# Reading a minibinder's interface through its side chains

The starting design is a helical minibinder of 88 residues, modelled against a PBP domain-containing protein from a Gammaproteobacteria bacterium.

Target: MKTAFNVEMLCKARSFGLLSVILMGLFWQSNVMADVSVIVHSSVAIGSIDAGTLKSIYLGKLRSWPDGAALTVIDQKAGSKIRKKFINEIIGKKEKKFDAYWSRKAFSGKGTPPKNLGNDADVKAWVSRHKGSIGYIDSSMADSSVKVLLIIK

Starting design: DNELDEEVSKLVEEIKKDIRKLKENDSYSDKQKEEIVLEYIQILLNLKQYVEDSGKNSKEALRYIKEAMEFIKKVFKDAKFFKEMLGQ

The predicted pose of the binder on its target:
């Protein structure tokens, strides 16, 4: 597919200068970060989880529930705002450092990285259907289909 | 599936080419080379999950990814940074 430019299109682009200023203002106001809900299947017996335990889960240091059932650890799409917030708040590192940790660990045969799913809806749907899974979503997406163990403000 | 296998094979061969160039590039420090190697490993891990999630269960595509991982090990087997990365 060929892209064409002409002077008339460029002139119309200059007329949008004022609109760009308005949109930048709206964009600035939308920088408020949403809360993150840590979710599990509704059948999970525990009612809460502390940040230290959650960190151990996402670093692959804790691989089972207290009853011995295997954990399936669910992650969000790389580069997403929610993933960056979760990793910063729970792991205490930048996303790139977390990814390097897992690349090193998995390449050495010492663990399986968390399973990446695309977005909040996919994570919620997976966790609602798969016992033993843990994930995180935007708190606005949480509902009765899943159980919330922790809210990260 | 033959299309998935071809796409995975092409990507893996590009990664192998880049890895060989990286080893020969003296302008990168060992730390920089390690960072780049870990990024390629991340790409291969993401590709592996993609193939597994496709529902096609392609053994050939997974084999290409495994061979790319082994190629990285072969290329850097004698590098100090790489031995330390593997805990050797």
């Amino acid at each position: 597919m060929k892209t064409a430019f002409n002077v008339e299109m460029l002139c119309k682009a200059r007329s949008f200068g004022l609109l760009s200023v308005i949109l930048m203002g709206l964009f600035w106001q939308s920088n408020v970060m949403a809360d993150v809900s840590v979710i599990v299947h509704s059948s999970v017996a525990i009612g809460s989880i502390d940040a230290g335990t959650l960190k151990s889960i996402y670093l692959g240091k804790l691989r089972s529930w207290p009853d011995g059932a295997a954990l399936t650890v669910i992650d969000q799409k790389a580069g997403s705002k929610i993933r960056k917030k979760f990793i910063n708040e729970i792991i205490g590192k930048k996303e790139k450092k977390f990814d390097a940790y897992w690349s090193r660990k998995a390449f050495s045969g010492k663990g399986t990285p968390p399973k990446n799913l695309g977005n909040d809806a996919d994570v919620k749907a997976w966790v609602s259907r798969h016992k033993g899974s843990i994930g995180y979503i935007d708190s606005s997406m949480a509902d009765s289909s899943v159980k919330v163990l922790l809210i990260i403000k | 599936d033959n299309e998935l296998d071809e796409e995975v094979s092409k990507l893996v061969e590009e990664i192998k080419k880049d890895i060989r160039k990286l080893k020969e590039n003296d302008s990168y420090s060992d730390k920089q080379k390690e960072e780049i190697v870990l990024e390629y490993i991340q790409i291969l891990l993401n590709l592996k999950q993609y193939v597994e999630d496709s529902g096609k269960n392609s053994k050939e595509a997974l084999r290409y990814i495994k061979e790319a991982m082994e190629f990285i090990k072969k290329v850097f087997k004698d590098a100090k940074f790489f031995k330390e990365m593997l805990g050797q």

The binder's second helix runs along the target, with Leu38, Ile41, Gln42 and Leu45 against the stretch from Asp99 to Phe107. Binder Glu34, Glu39 and Asp53 form salt bridges with target Arg104, Lys96 and Lys115, respectively. The third and fourth helices gather around the target's Phe107.

All structures and outcomes here are computed, not measured. Each mutant is built from and compared with the current lead, initially the starting design.

## 1. Position 53

Which is predicted to bind more tightly, the Asp53 to Tyr mutant or the current lead? Neither; they look equivalent. The salt bridge with target Lys115 gives way to packing against that lysine, and binder Gln49 gains a hydrogen bond to the backbone of target Pro114. These may offset each other. Asp53 stays.

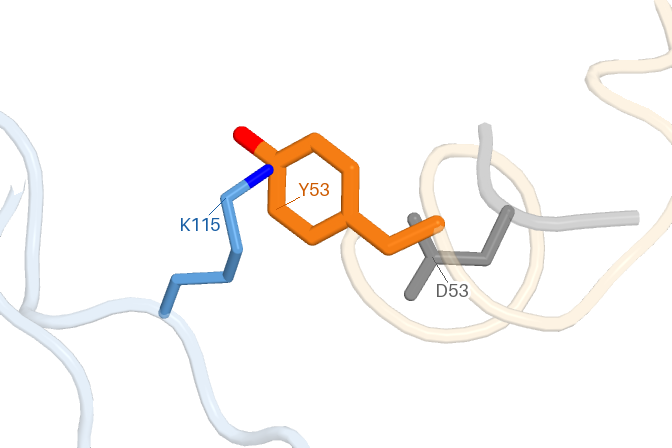
Asp53 to Tyr beside target Lys115, with the old side chain gray, the new one orange and the target's residues blue. Throughout, dashed lines are the polar contacts of just the one model drawn; the text follows the consensus of the predictions, so the two can differ.

## 2. Position 34

Does Glu34 to Lys favour or disfavour predicted binding? It strongly disfavours it. Glutamate pairs with target Arg104, whereas lysine finds no lasting contact, and the binder shifts. Putting a positive charge where arginine had a negative partner is the likely cause.

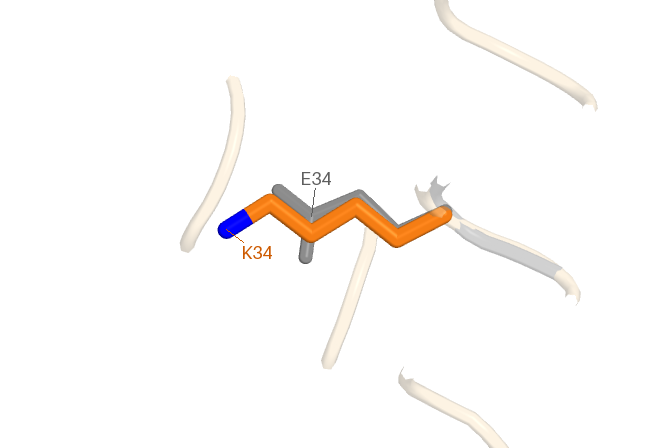
Glu34 to Lys, with the old binder laid onto the new pose and no target residue close enough to draw.

## 3. Position 42

Does Gln42 to Tyr damage the interface? No, predicted binding benefits. Both residues pack against target Asp99 and hydrogen-bond with Ser103, in tyrosine's case through backbone. The broad ring may cover this surface more fully. This mutant becomes the current lead.

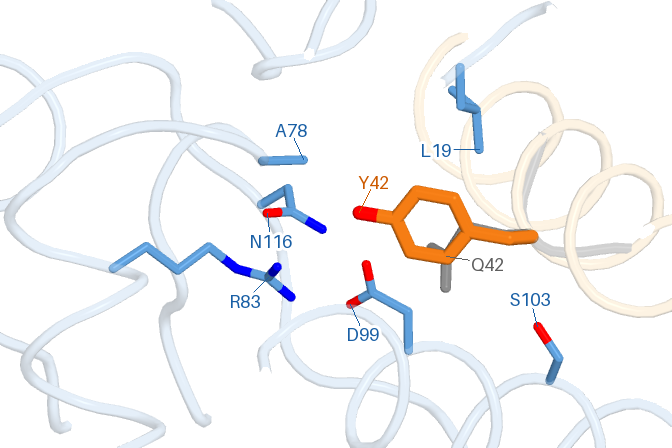
Gln42 to Tyr near target Arg83, Asp99, Ser103 and Asn116, with the old binder laid onto the new pose.

## 4. Position 82

Is Phe82 to Met an upgrade for predicted binding? Yes, it is. Either side chain rests against target Phe107, but the binder's placement changes. Flexible methionine may settle around the ring more easily, though the contacts alone do not explain the gain. Met82 is carried forward.

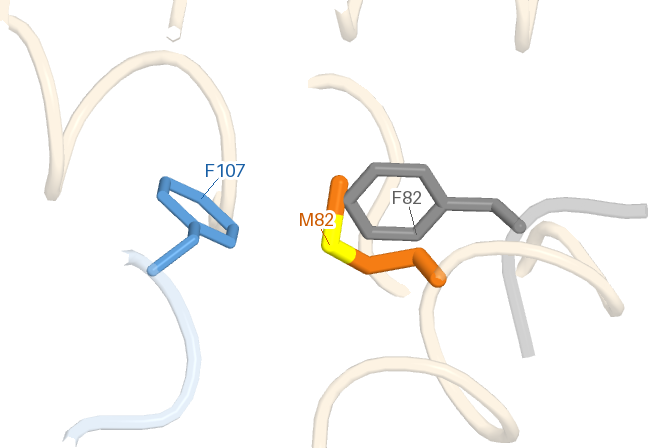
Phe82 to Met beside target Phe107.

## 5. Position 39

What happens to predicted affinity when Glu39 to Lys is introduced? It falls. The salt bridge with target Lys96 disappears, the new lysine holds no steady contact, and the binder moves. This site seems to prefer a negative charge.

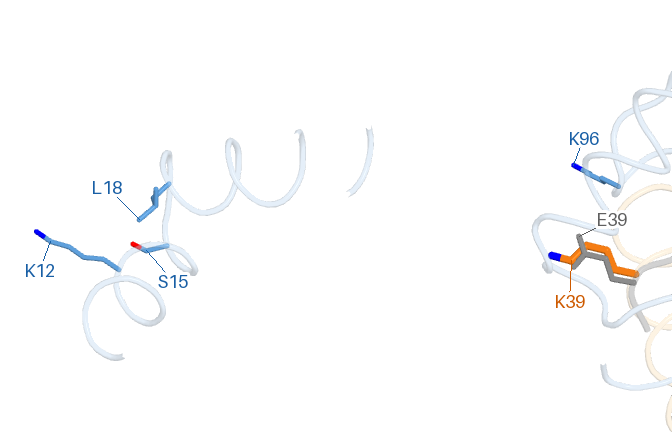
Glu39 to Lys, with target Lys12, Ser15, Leu18 and Lys96.

## 6. Position 79

Should the Ala79 to Tyr mutant or the current lead bind more tightly? The predictions put them about level. Although the pose changes, neither residue in this binder loop keeps contact with the target, so the ring apparently adds little. Ala79 stays.

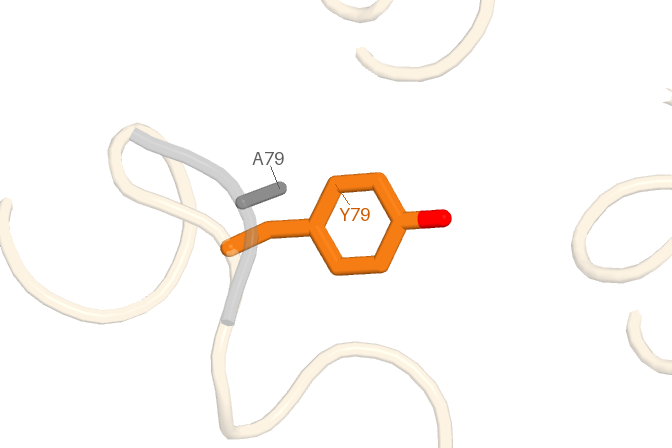
Ala79 to Tyr, with no target residue close enough to draw.

## 7. Position 34

Does Glu34 to Ser help or hinder binding in the model? It hinders it. Short, neutral serine loses the salt bridge with target Arg104, and the binder repositions. The drop is smaller than with lysine, suggesting that losing the pair costs something and reversing the charge costs more.

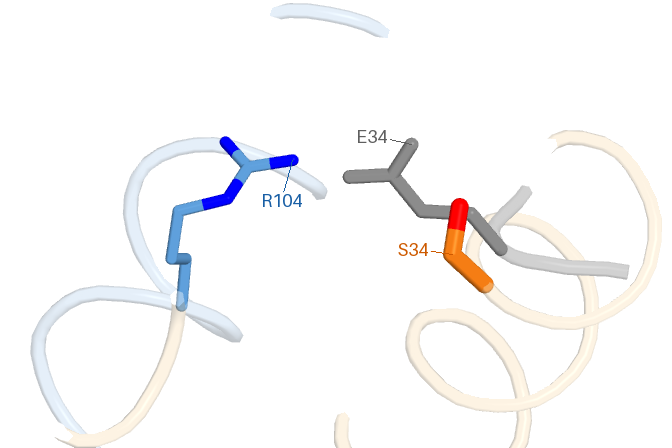
Glu34 to Ser near target Arg104.

## 8. Positions 34 and 46

Do Glu34 to Gln and Asn46 to Asp together harm the interface? Yes, predicted binding suffers greatly. Gln34 only grazes target Arg104, while Asp46 loses asparagine's faint contact with target Asn116. The missing salt bridge fits the other results at position 34, but the two replacements' shares cannot be separated.

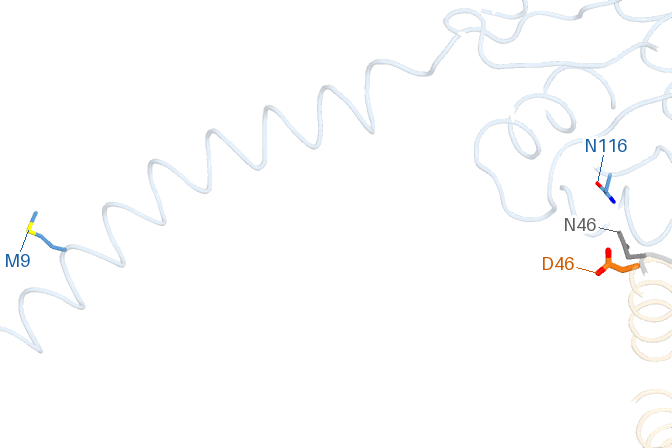
Asn46 to Asp near target Met9 and Asn116.

## 9. Positions 3 and 46

Is Glu3 to Ser with Asn46 to Met an upgrade? Yes, a predicted upgrade. Position 3 has no stable target contact either way, but Met46 packs against target Pro113 and Asn116, where asparagine only brushed the latter.

As the binder resettles, its Leu38 reaches target Ala100, Leu45 reaches Pro113, and Tyr42 hydrogen-bonds to Arg83. Binder Gln49 stops packing on Lys115 and Asn116. A nonpolar chain against proline is a plausible benefit, but neither replacement is tested alone. Both enter the current lead.

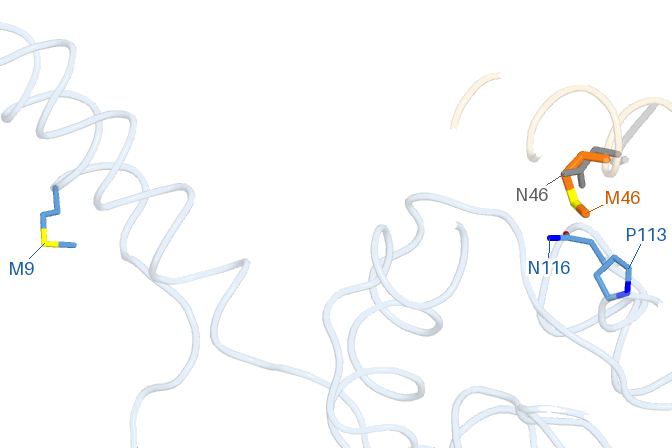
Asn46 to Met beside target Met9, Pro113 and Asn116.

## 10. Positions 42 and 53

How does predicted affinity respond to Tyr42 to Leu with Asp53 to Glu? It falls. Glu53 preserves the salt bridge with target Lys115. Leu42 still packs on target Asp99 but lacks tyrosine's hydrogen bonds with Arg83 and Ser103. Contacts with target Ala100, Pro113 and Pro114 also lapse, though Gln49 regains packing on Asn116. Losing tyrosine looks the likelier cause, but this pair cannot establish that.

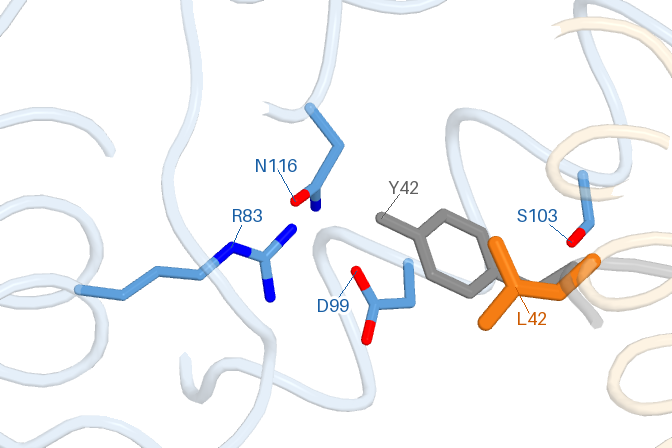
Tyr42 to Leu among target Arg83, Asp99, Ser103 and Asn116.

## 11. Position 73

Which has the tighter predicted binding, the Lys73 to Leu mutant or the current lead? There is little between them. Leucine packs on target Phe107 as lysine does, and binder Leu86 picks up target Ser108. Lysine's hydrocarbon stem probably supplies enough nonpolar surface already. Lys73 stays.

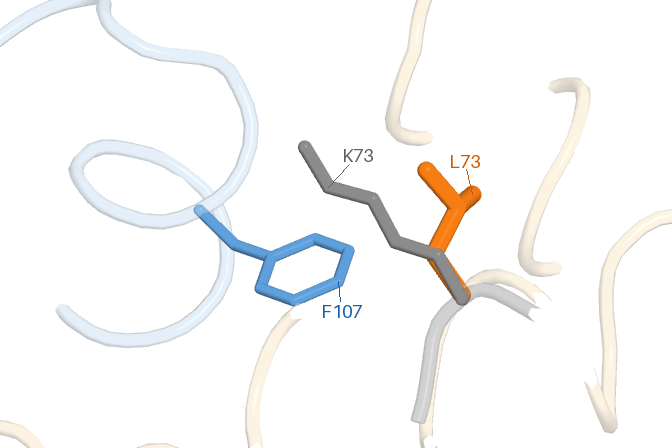
Lys73 to Leu beside target Phe107.

## 12. Position 73

Does Lys73 to Arg favour or disfavour modelled binding? It does neither. Arginine keeps the packing on target Phe107 and adds a hydrogen bond to its backbone. Such a bond may merely replace one with water. The current lead is unchanged.

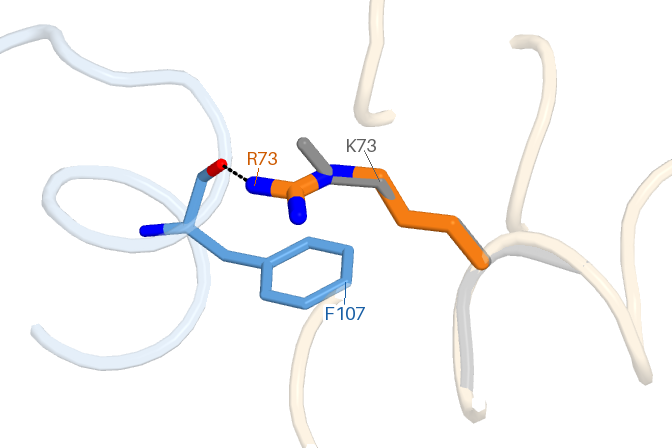
Lys73 to Arg beside target Phe107, with the old binder laid onto the new pose.

## 13. Position 69

Would Met69 to Arg damage the interface? Yes, binding is expected to suffer. Arginine still touches target Phe107, and binder Ile43 gains target Val7, but Leu45 loses Pro113. A charged group may fit this nonpolar cluster less well than methionine.

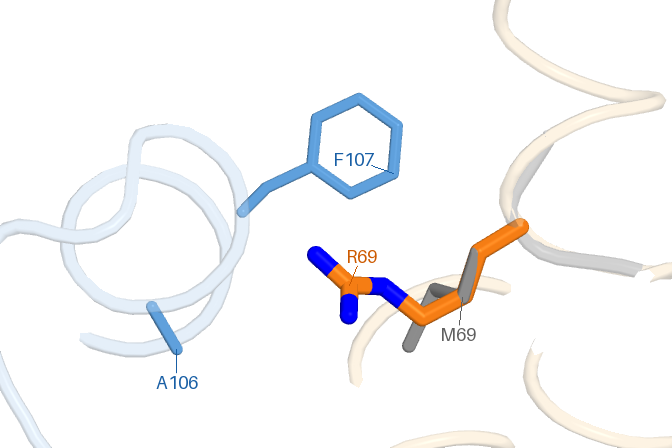
Met69 to Arg near target Ala106 and Phe107, with the old binder laid onto the new pose.

## 14. Position 41

Is Ile41 to Arg an upgrade? No, it is a large predicted downgrade. Isoleucine packs on target Ser103 and Phe107; with arginine, the binder cannot be placed reliably. There are no trustworthy new contacts to read, but a long, charged chain probably disrupts this close packing.

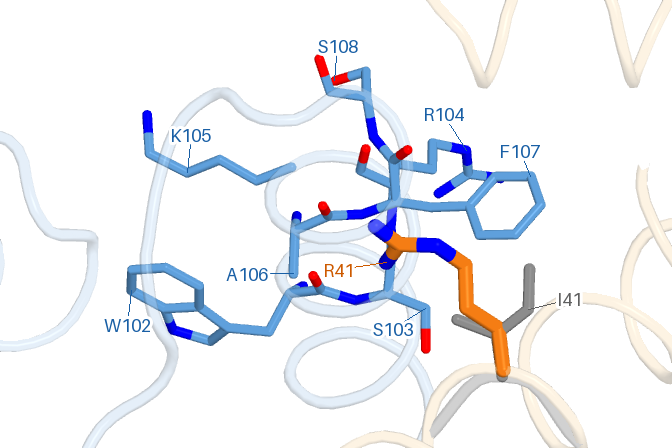
Ile41 to Arg, laid onto the earlier design's pose beside target residues Trp102 through Ser108.

## 15. Positions 38 and 85

What do Leu38 to Lys and Met85 to Ile do to predicted affinity? It drops sharply. In the current lead, Leu38 lies against target Ala100, Ser103 and Arg104, and Met85 against Arg104 and Phe107. The mutant has no dependable binding position. Lysine near arginine could be repulsive, and branched isoleucine could pack poorly; either or both may be responsible.

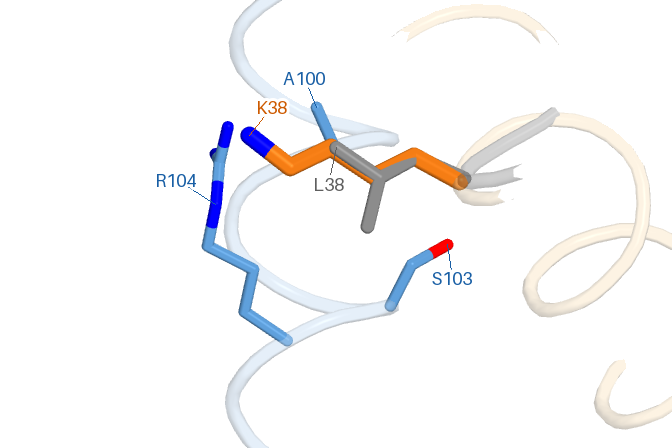
Leu38 to Lys, laid onto the earlier design's pose beside target Ala100, Ser103 and Arg104.

## 16. Position 42

Is the Tyr42 to Arg mutant or the current lead expected to bind more tightly? The current lead is. Arginine packs on target Asp99 but loses the hydrogen bonds with Arg83 and Ser103. The binder shifts, giving up its Lys96 salt bridge and contacts with target Ala100 and Pro113, while Gln49 regains packing on Lys115 and Asn116. Tyrosine seems to support the neighbouring contacts as well as its own.

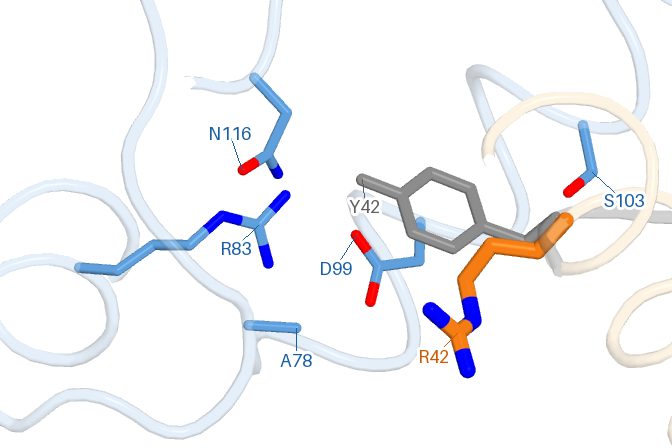
Tyr42 to Arg among target Ala78, Arg83, Asp99, Ser103 and Asn116.

## 17. Position 69

Does Met69 to Lys work for or against predicted binding? It works against it. Lysine maintains contact with target Phe107, but binder Leu38 loses target Ala100. Together with the arginine result, this suggests that positive charge is poorly accommodated here.

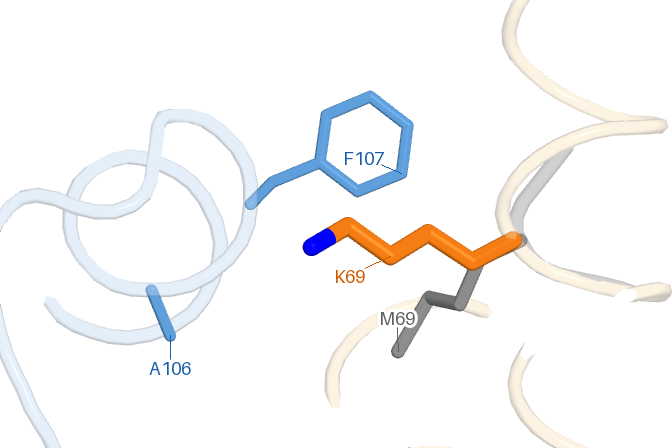
Met69 to Lys near target Ala106 and Phe107.

## 18. Positions 39 and 42

Does combining Glu39 to Lys with Tyr42 to Arg hurt the interface? Yes, predicted binding weakens, as with each replacement separately. Lys39 loses the pairing with target Lys96. Arg42 forms a salt bridge with target Asp99, but sits near the like-charged Arg83 and lacks tyrosine's hydrogen bonds. Contacts with target Ala100, Pro113 and Pro114 go, while Gln49 packs on Lys115 again. The new ion pair apparently cannot cover these losses.

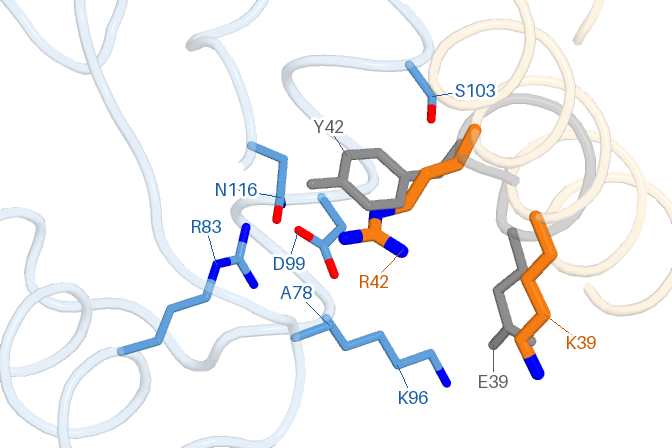
Tyr42 to Arg and Glu39 to Lys, with target Arg83, Lys96, Asp99 and Ser103.

## What the target wants

The best design is mutant 9, carrying Glu3 to Ser, Gln42 to Tyr, Asn46 to Met and Phe82 to Met. Its interface is modelled confidently, and its predicted binding is far better than the start's.

Final design: DNSLDEEVSKLVEEIKKDIRKLKENDSYSDKQKEEIVLEYIYILLMLKQYVEDSGKNSKEALRYIKEAMEFIKKVFKDAKFMKEMLGQ

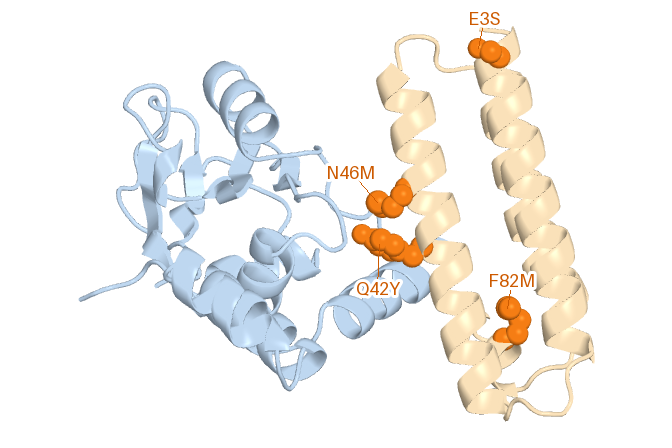
The final complex, with the target pale blue, the binder pale orange and the changed side chains as orange spheres.

The predictions favour a nonpolar centre flanked by acidic residues. Binder Ile41, Met69, Ile72, Met82, Met85 and Leu86 surround target Phe107, while Leu38 covers Ala100, Ser103 and Arg104. Glutamates at binder positions 34 and 39 suit target Arg104 and Lys96. Tyrosine is the best residue tried at 42, joining packing on target Asp99 with hydrogen bonds to Arg83 and Ser103. Binder Leu45 and Met46 cover target Pro113, although methionine's benefit is seen only alongside Ser3.

Binder positions 53, 73 and 79 look more tolerant. The models argue against removing the negative charge at 34, or placing positive side chains at 34, 39, 41, 42, 69 and, less certainly, 38.